Mutations in a minibinder against a DUF7848 domain protein

The starting design is a helical minibinder of 68 residues that lays its first helix across the strands of its target, a DUF7848 domain-containing protein from Streptomycetaceae. The structures and binding effects described here may be plausible, but all are computed and none is measured.

Target sequence: MLQLGIDAPRPAGVRKLFRFLSWTVSVDRDREQVHLFLCEGEEEDGAKCGADSGEHSDFESTRGWTFEHIRERQDHRSFAHMSYTAWHMVPEREPE

Starting binder: QSKEEGMRQIPRLALRYLKALVSGKKTVAEVEAEADRWLAEQPSEEVVRAGTEEFGAMLRMYRRRAAQ

Structure prediction before any mutation:
Amino acid sequence: MLQLGIDAPRPAGVRKLFRFLSWTVSVDRDREQVHLFLCEGEEEDGAKCGADSGEHSDFESTRGWTFEHIRERQDHRSFAHMSYTAWHMVPEREPE
Amino acid sequence: QSKEEGMRQIPRLALRYLKALVSGKKTVAEVEAEADRWLAEQPSEEVVRAGTEEFGAMLRMYRRRAAQ
Repeated sequence: MLQLGIDAPRPAGVRKLFRFLSWTVSVDRDREQVHLFLCEGEEEDGAKCGADSGEHSDFESTRGWTFEHIRERQDHRSFAHMSYTAWHMVPEREPE
Repeated sequence: QSKEEGMRQIPRLALRYLKALVSGKKTVAEVEAEADRWLAEQPSEEVVRAGTEEFGAMLRMYRRRAAQ
């Protein structure tokens, strides 16, 4: 087990520490998520409705648009949710 | 400021373009043209590089699924 404590002198060959790092992928909290809801309803002629919530970072307010939309078009009951989430690799210690 | 705003817009535009493709409102060629125009307006090389990568990845994913 490599010791990484501040009080201990590091041995020669400390560069080998990087070969023991394990990685995990985590959401990058420095970058905003983006959400979009899209109505998948069709008009009588088969044309797509095309209404959407707009792109917003807050999921709940973005999803809230669907309830506003159904009040206007009660026959349009199908929606898609699209989102963008940034991720990054984060080093972590091996368990002992 | 201009770099930060451009970086914020990339995921928003990617979703907007994808929506237009999925809904059938725009063709791939139209989305490519719009993306190219937006990128040409950006003063930051970082934004241009990041946007080119993100929009390209989105278009590749869309084309792959449409071919199935």

Along binder helix 1, P11, L15, L18 and V22 cover a largely nonpolar strand surface that includes target V34, M82 and Y84. Charged residues flank them: binder R8 and R12 pair with target E32, R16 with target E55, and K19 with target D52. From helix 3, binder E54 hydrogen bonds to target Y84. Each trial is made from, and compared with, the best design so far, called the reference.

Trial 1 changes P to Y at position 11, in helix 1, and gives a predicted loss. The proline rests against target V34 and Y84, whereas the tyrosine variant cannot be placed reliably on the target. A large ring may not fit where the compact proline does.

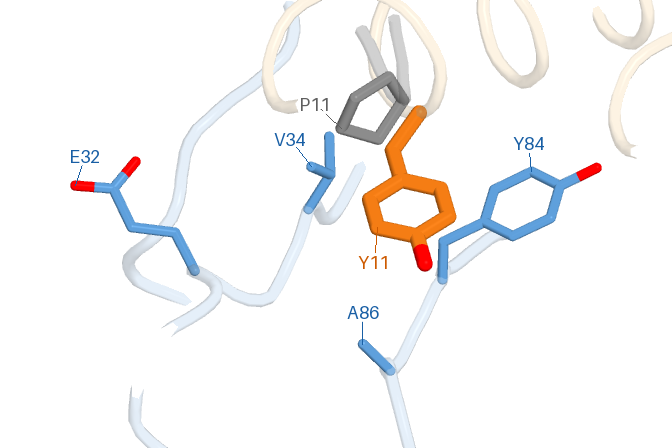
P to Y at position 11, with the old side chain gray, the new one orange, and target E32, V34, Y84 and A86 blue. Dashes in these pictures mark polar contacts in a single prediction; the text goes by what most predictions agree on, which may be fewer bonds.

Trial 2, K to Y at position 19, further along helix 1, is inferior by the score. The lysine lies over target L36 and L38 and forms a salt bridge with D52. Tyrosine trades that charge for bulk, but the resulting pose is too uncertain to show which matters.

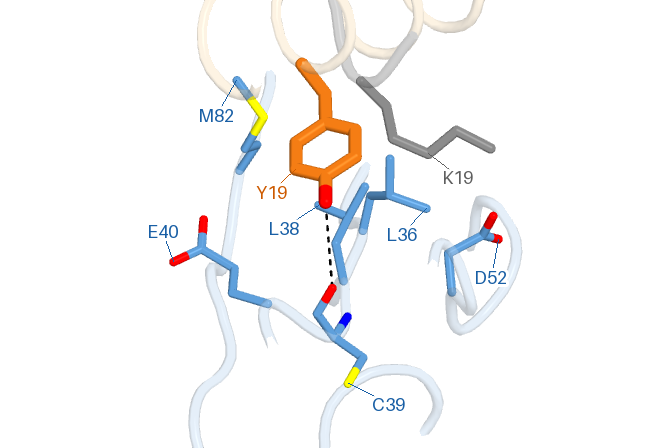
K to Y at position 19, near target L36, L38, D52 and M82.

Trial 3 changes K to A at position 19, for a large predicted gain. Alanine touches only target L36, giving up L38 and the D52 salt bridge. Binder V22 now reaches target L38 and binder K25 reaches G50, while binder L15 and E54 lose contact with target Y84. A small side chain probably lets this end of the helix settle closer, which would also account for tyrosine's poor showing. The A19 design becomes the reference.

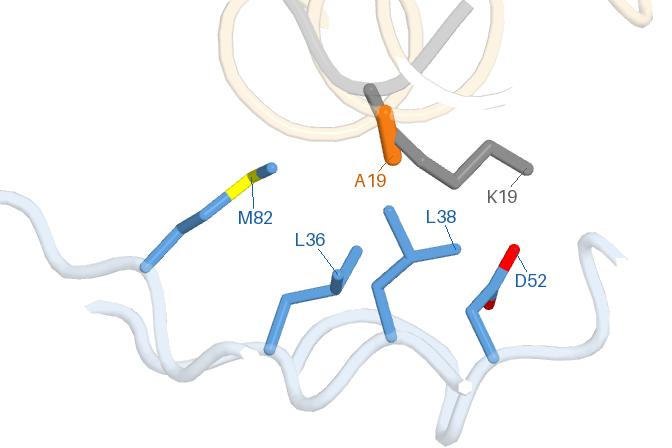
K to A at position 19, with target L36, L38, D52 and M82.

Trial 4 combines A to T at position 19 with R to Q at position 37, and is predicted to be harmful. Threonine touches target L38 as well as L36, and binder R12 and L15 also gain contacts. Position 37, in helix 2, has no lasting contact either way. The contacts do not explain the loss, though threonine's branched side chain generally suits a helix less well than alanine.

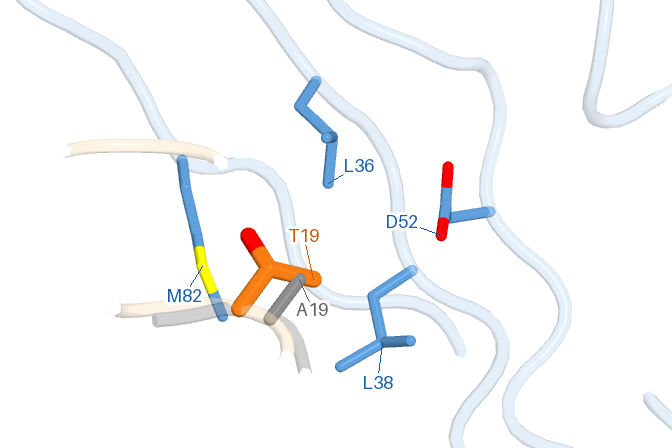
A to T at position 19, beside target L36, L38, D52 and M82.

Trial 5 changes R to H at position 8 and K to R at position 25, with essentially no predicted effect. In helix 1, histidine only grazes target E32, where arginine makes a salt bridge. In the following loop, R25 keeps lysine's packing and hydrogen bond to the target G50 backbone and adds a salt bridge with D52. The effects may cancel, or both may be small. Neither mutation is kept.

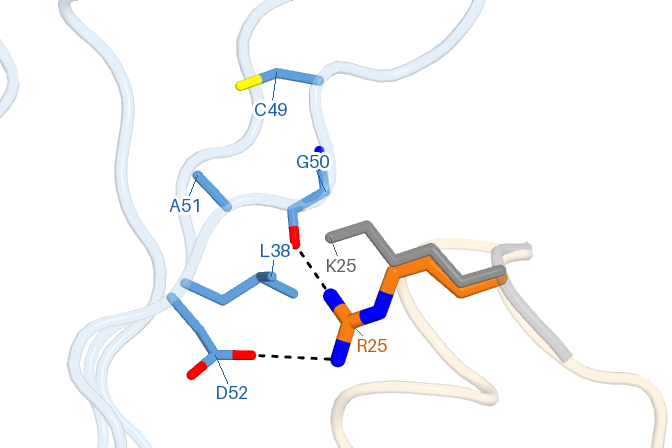
K to R at position 25, near target C49, G50, A51 and D52.

Trial 6, G to D at position 24 with M to Y at position 61, is superior by the score. Where the loop glycine has no steady partner, aspartate forms a salt bridge with target K48. The backbone of binder V22 also hydrogen bonds to K48, although V22 leaves target L38 and M82, and binder R12 gains a hydrogen bond to the target E55 backbone. Position 61, in helix 3, stays off the interface. The new charge pair is a likely contributor, but the trial does not isolate it. Both mutations enter the reference.

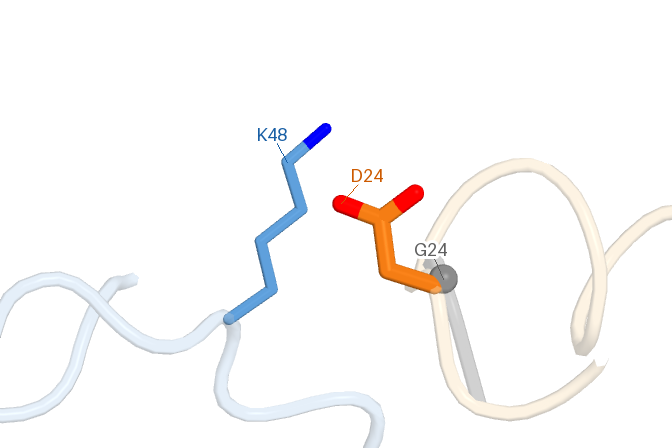
G to D at position 24, with target K48.

Trial 7 changes E to Q at position 41 and is predicted to be harmless, though no improvement. Neither side chain at this helix 2 site has a steady target contact, so its charge probably matters little. The reference keeps E41.

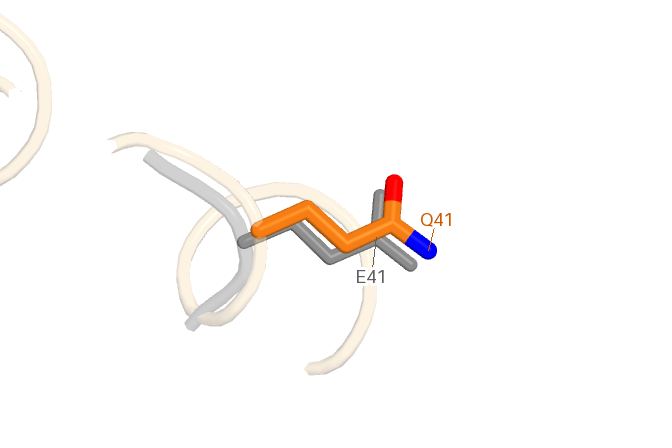
E to Q at position 41, with no target residue near enough to draw.

Trial 8 pairs K to T at position 25 with E to A at position 54, for a predicted loss. In the current reference, K25 lies against target G50 and hydrogen bonds to the C49 backbone, while the shorter threonine only brushes G50. Alanine gives up glutamate's faint contact with target Y84. Binder A19 also leaves target L36, despite new contacts for binder R16, V22 and S23. Lost reach at either mutated site could be responsible.

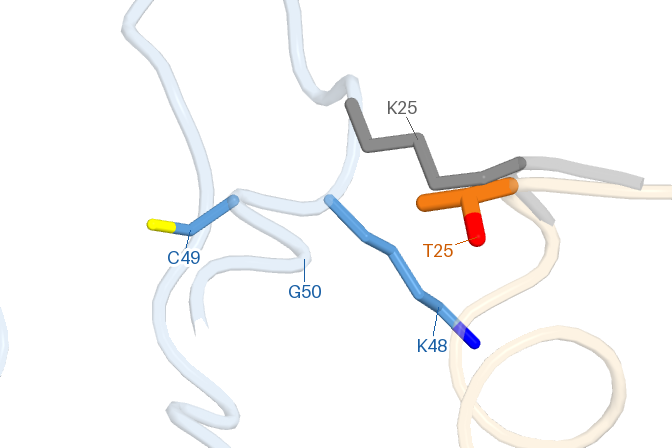
K to T at position 25, beside target K48, C49 and G50.

Trial 9, L to R at position 15, is far inferior by the score. Leucine sits at the middle of the interface, on target V34, M82 and S83, and the arginine variant has no dependable placement. Burying a charge on this mostly nonpolar surface is probably costly.

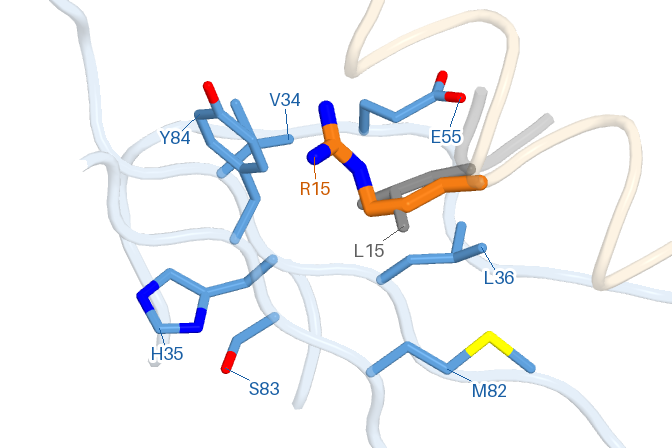
L to R at position 15, among target V34, H35, M82, S83 and Y84.

Trial 10 changes R to Y at position 12 and D to F at position 24, and the predicted loss is large. In the reference, R12 of helix 1 pairs with target E32, lies along V34 and E55, and hydrogen bonds to the E55 backbone, while D24 pairs with target K48. The aromatic replacements can form neither salt bridge. With no trustworthy pose for the variant, their separate effects remain unknown.

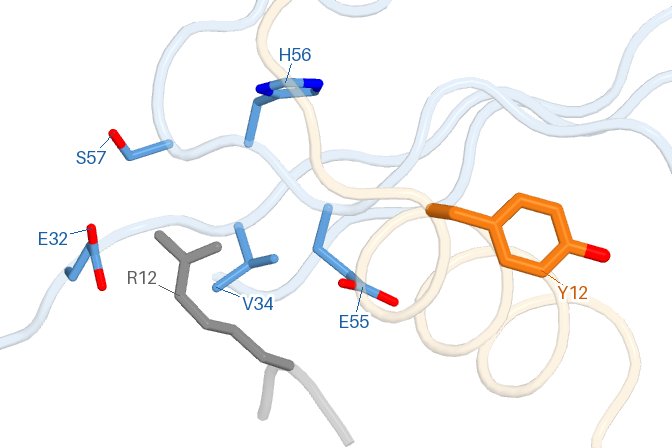
R to Y at position 12, laid onto the earlier design's pose, with target E32, V34 and E55.

Trial 11 combines V to W at position 22 with E to L at position 54, and is predicted to be helpful. Near the end of helix 1, tryptophan keeps the backbone hydrogen bond to target K48 and spans L38 and M82, which valine no longer reaches. Leucine settles against target Y84, which glutamate hardly meets, and binder L15 adds target H35. Fuller nonpolar coverage plausibly explains the gain, though neither mutation can be credited alone. Both are carried forward.

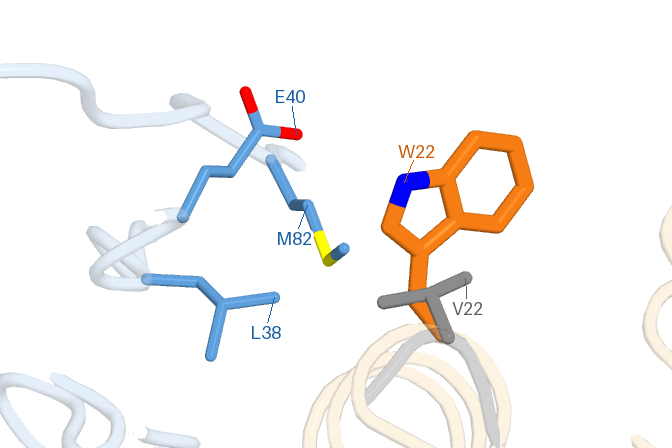
V to W at position 22, with target L38, E40 and M82.

Trial 12, L to F at position 18 with D to G at position 24, brings a predicted loss. In helix 1, phenylalanine contacts target M82 as leucine does, but glycine drops the salt bridge to target K48. Binder W22 loses both its K48 hydrogen bond and its M82 contact. The new ring may crowd the tryptophan, or glycine may loosen the loop.

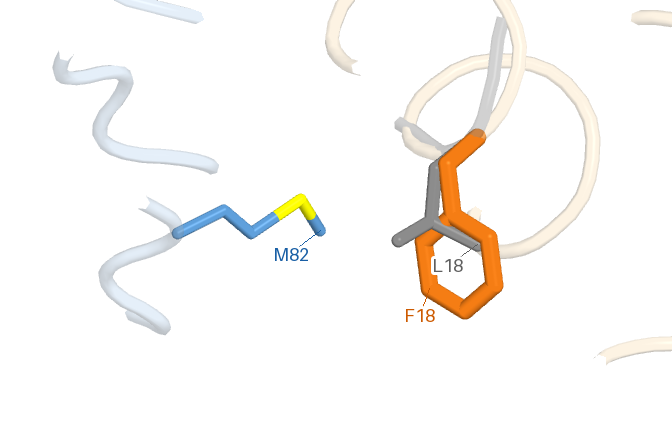
L to F at position 18, next to target M82.

Trial 13 changes D to T at position 24 and K to R at position 25, and comes out about level by the score. Arginine rests on target G50, as lysine does here. Threonine has no steady partner, and both the salt bridge and binder W22's hydrogen bond to target K48 disappear. The K48 links therefore seem dispensable, at least alongside R25. The reference is unchanged.

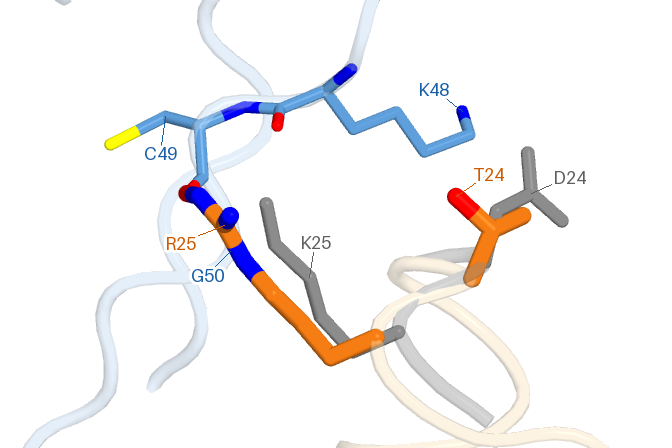
D to T at position 24 and K to R at position 25, with target K48, C49 and G50.

Trial 14, R to M at position 16, is predicted to be very harmful. This helix 1 arginine lies against target E55 and forms a salt bridge with it, and the methionine variant finds no convincing pose. Since methionine is also long and flexible, the missing charge is the likely cause.

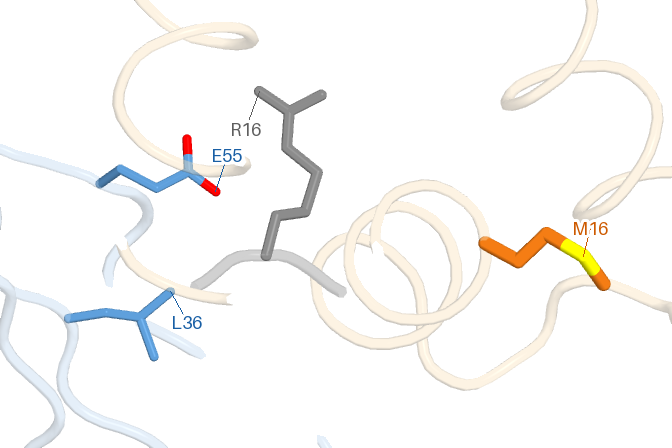
R to M at position 16, laid onto the earlier design's pose, with target L36 and E55.

Trial 15 pairs R to G at position 12 with L to A at position 54, and is far inferior by the score. Glycine only skims target V34 and E55, losing the E32 salt bridge and the E55 backbone hydrogen bond, and alanine falls short of target Y84. Binder P11, L15 and A19 also lose target V34, H35 and L36 respectively, though A19 picks up M82. Removing both side chains appears to unsettle helix 1, which glycine may also destabilize.

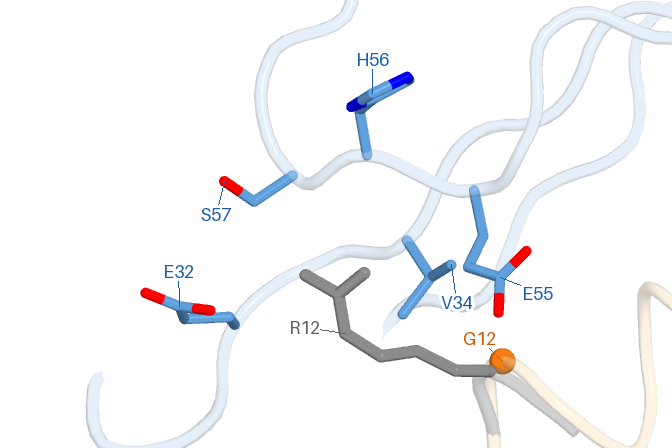
R to G at position 12, near target E32, V34 and E55.

Trial 16 repeats L to R at position 15, now alongside W22 and L54, and again gives a large predicted loss. Leucine here contacts target V34, H35, M82 and S83, and with arginine the pose is once more uncertain. The added packing elsewhere apparently cannot offset a charge at the center.

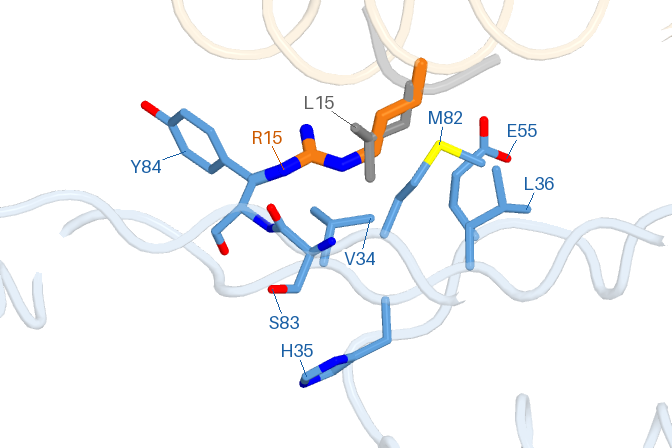
L to R at position 15, with target V34, H35, L36, M82 and S83.

Trial 17 changes R to P at position 16 and K to G at position 25, and is predicted to be strongly harmful. Proline touches target L36 in place of the E55 salt bridge, and glycine loses target G50. Binder R12 loses its hydrogen bond to E55, and binder A19 shifts from target L36 to L38 and M82. The missing charge at 16 fits trial 14, although helix distortion by proline and the loop mutation may both contribute.

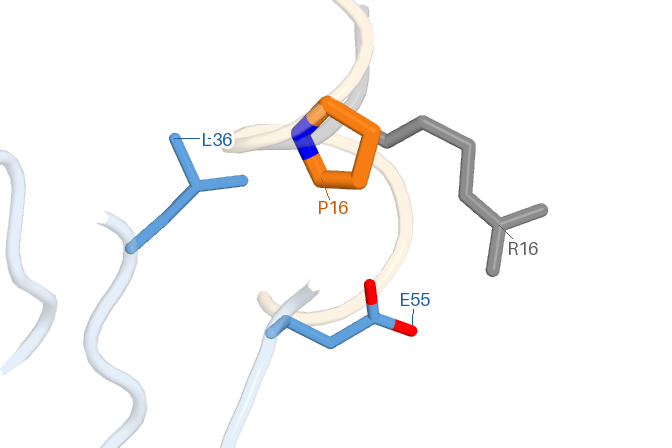
R to P at position 16, beside target L36 and E55.

The best design overall is that of trial 11, which differs from the start by A19, W22, D24, L54 and Y61. It is far superior to the start by the score, and its interface is predicted with confidence.

Final binder: QSKEEGMRQIPRLALRYLAALWSDKKTVAEVEAEADRWLAEQPSEEVVRAGTELFGAMLRYYRRRAAQ

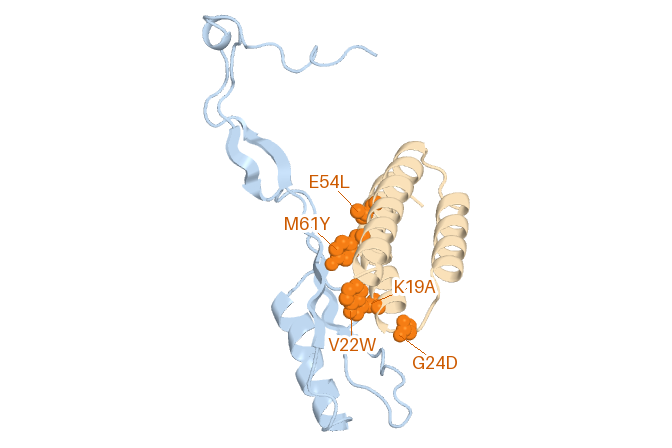
The whole final complex, with the target pale blue, the binder pale orange, and side chains that differ from the start as orange spheres.

Against this target, the predictions favor a helix with a nonpolar center and positive charges along its edge. Binder P11, L15 and L18 cover target V34, M82 and Y84, while R12 and R16 engage target E32 and E55. Position 19 does best when small: alanine over target L36 gives the clearest gain from a single mutation, even at the cost of a salt bridge. Larger nonpolar side chains are favored at 22, over target L38 and M82, and at 54, against Y84, though these arrive together.

In the binder loop, the predictions lean toward a long basic residue at 25, near target G50. Aspartate at 24 suits target K48, but it shares its gain with Y61 and, like R8, can be replaced without predicted cost when R25 is present. The changes to avoid are tyrosine at 11 or 19, a positive charge at 15 and loss of arginine at 16, and probably also loss of arginine at 12 or a new glycine or proline in the middle of helix 1.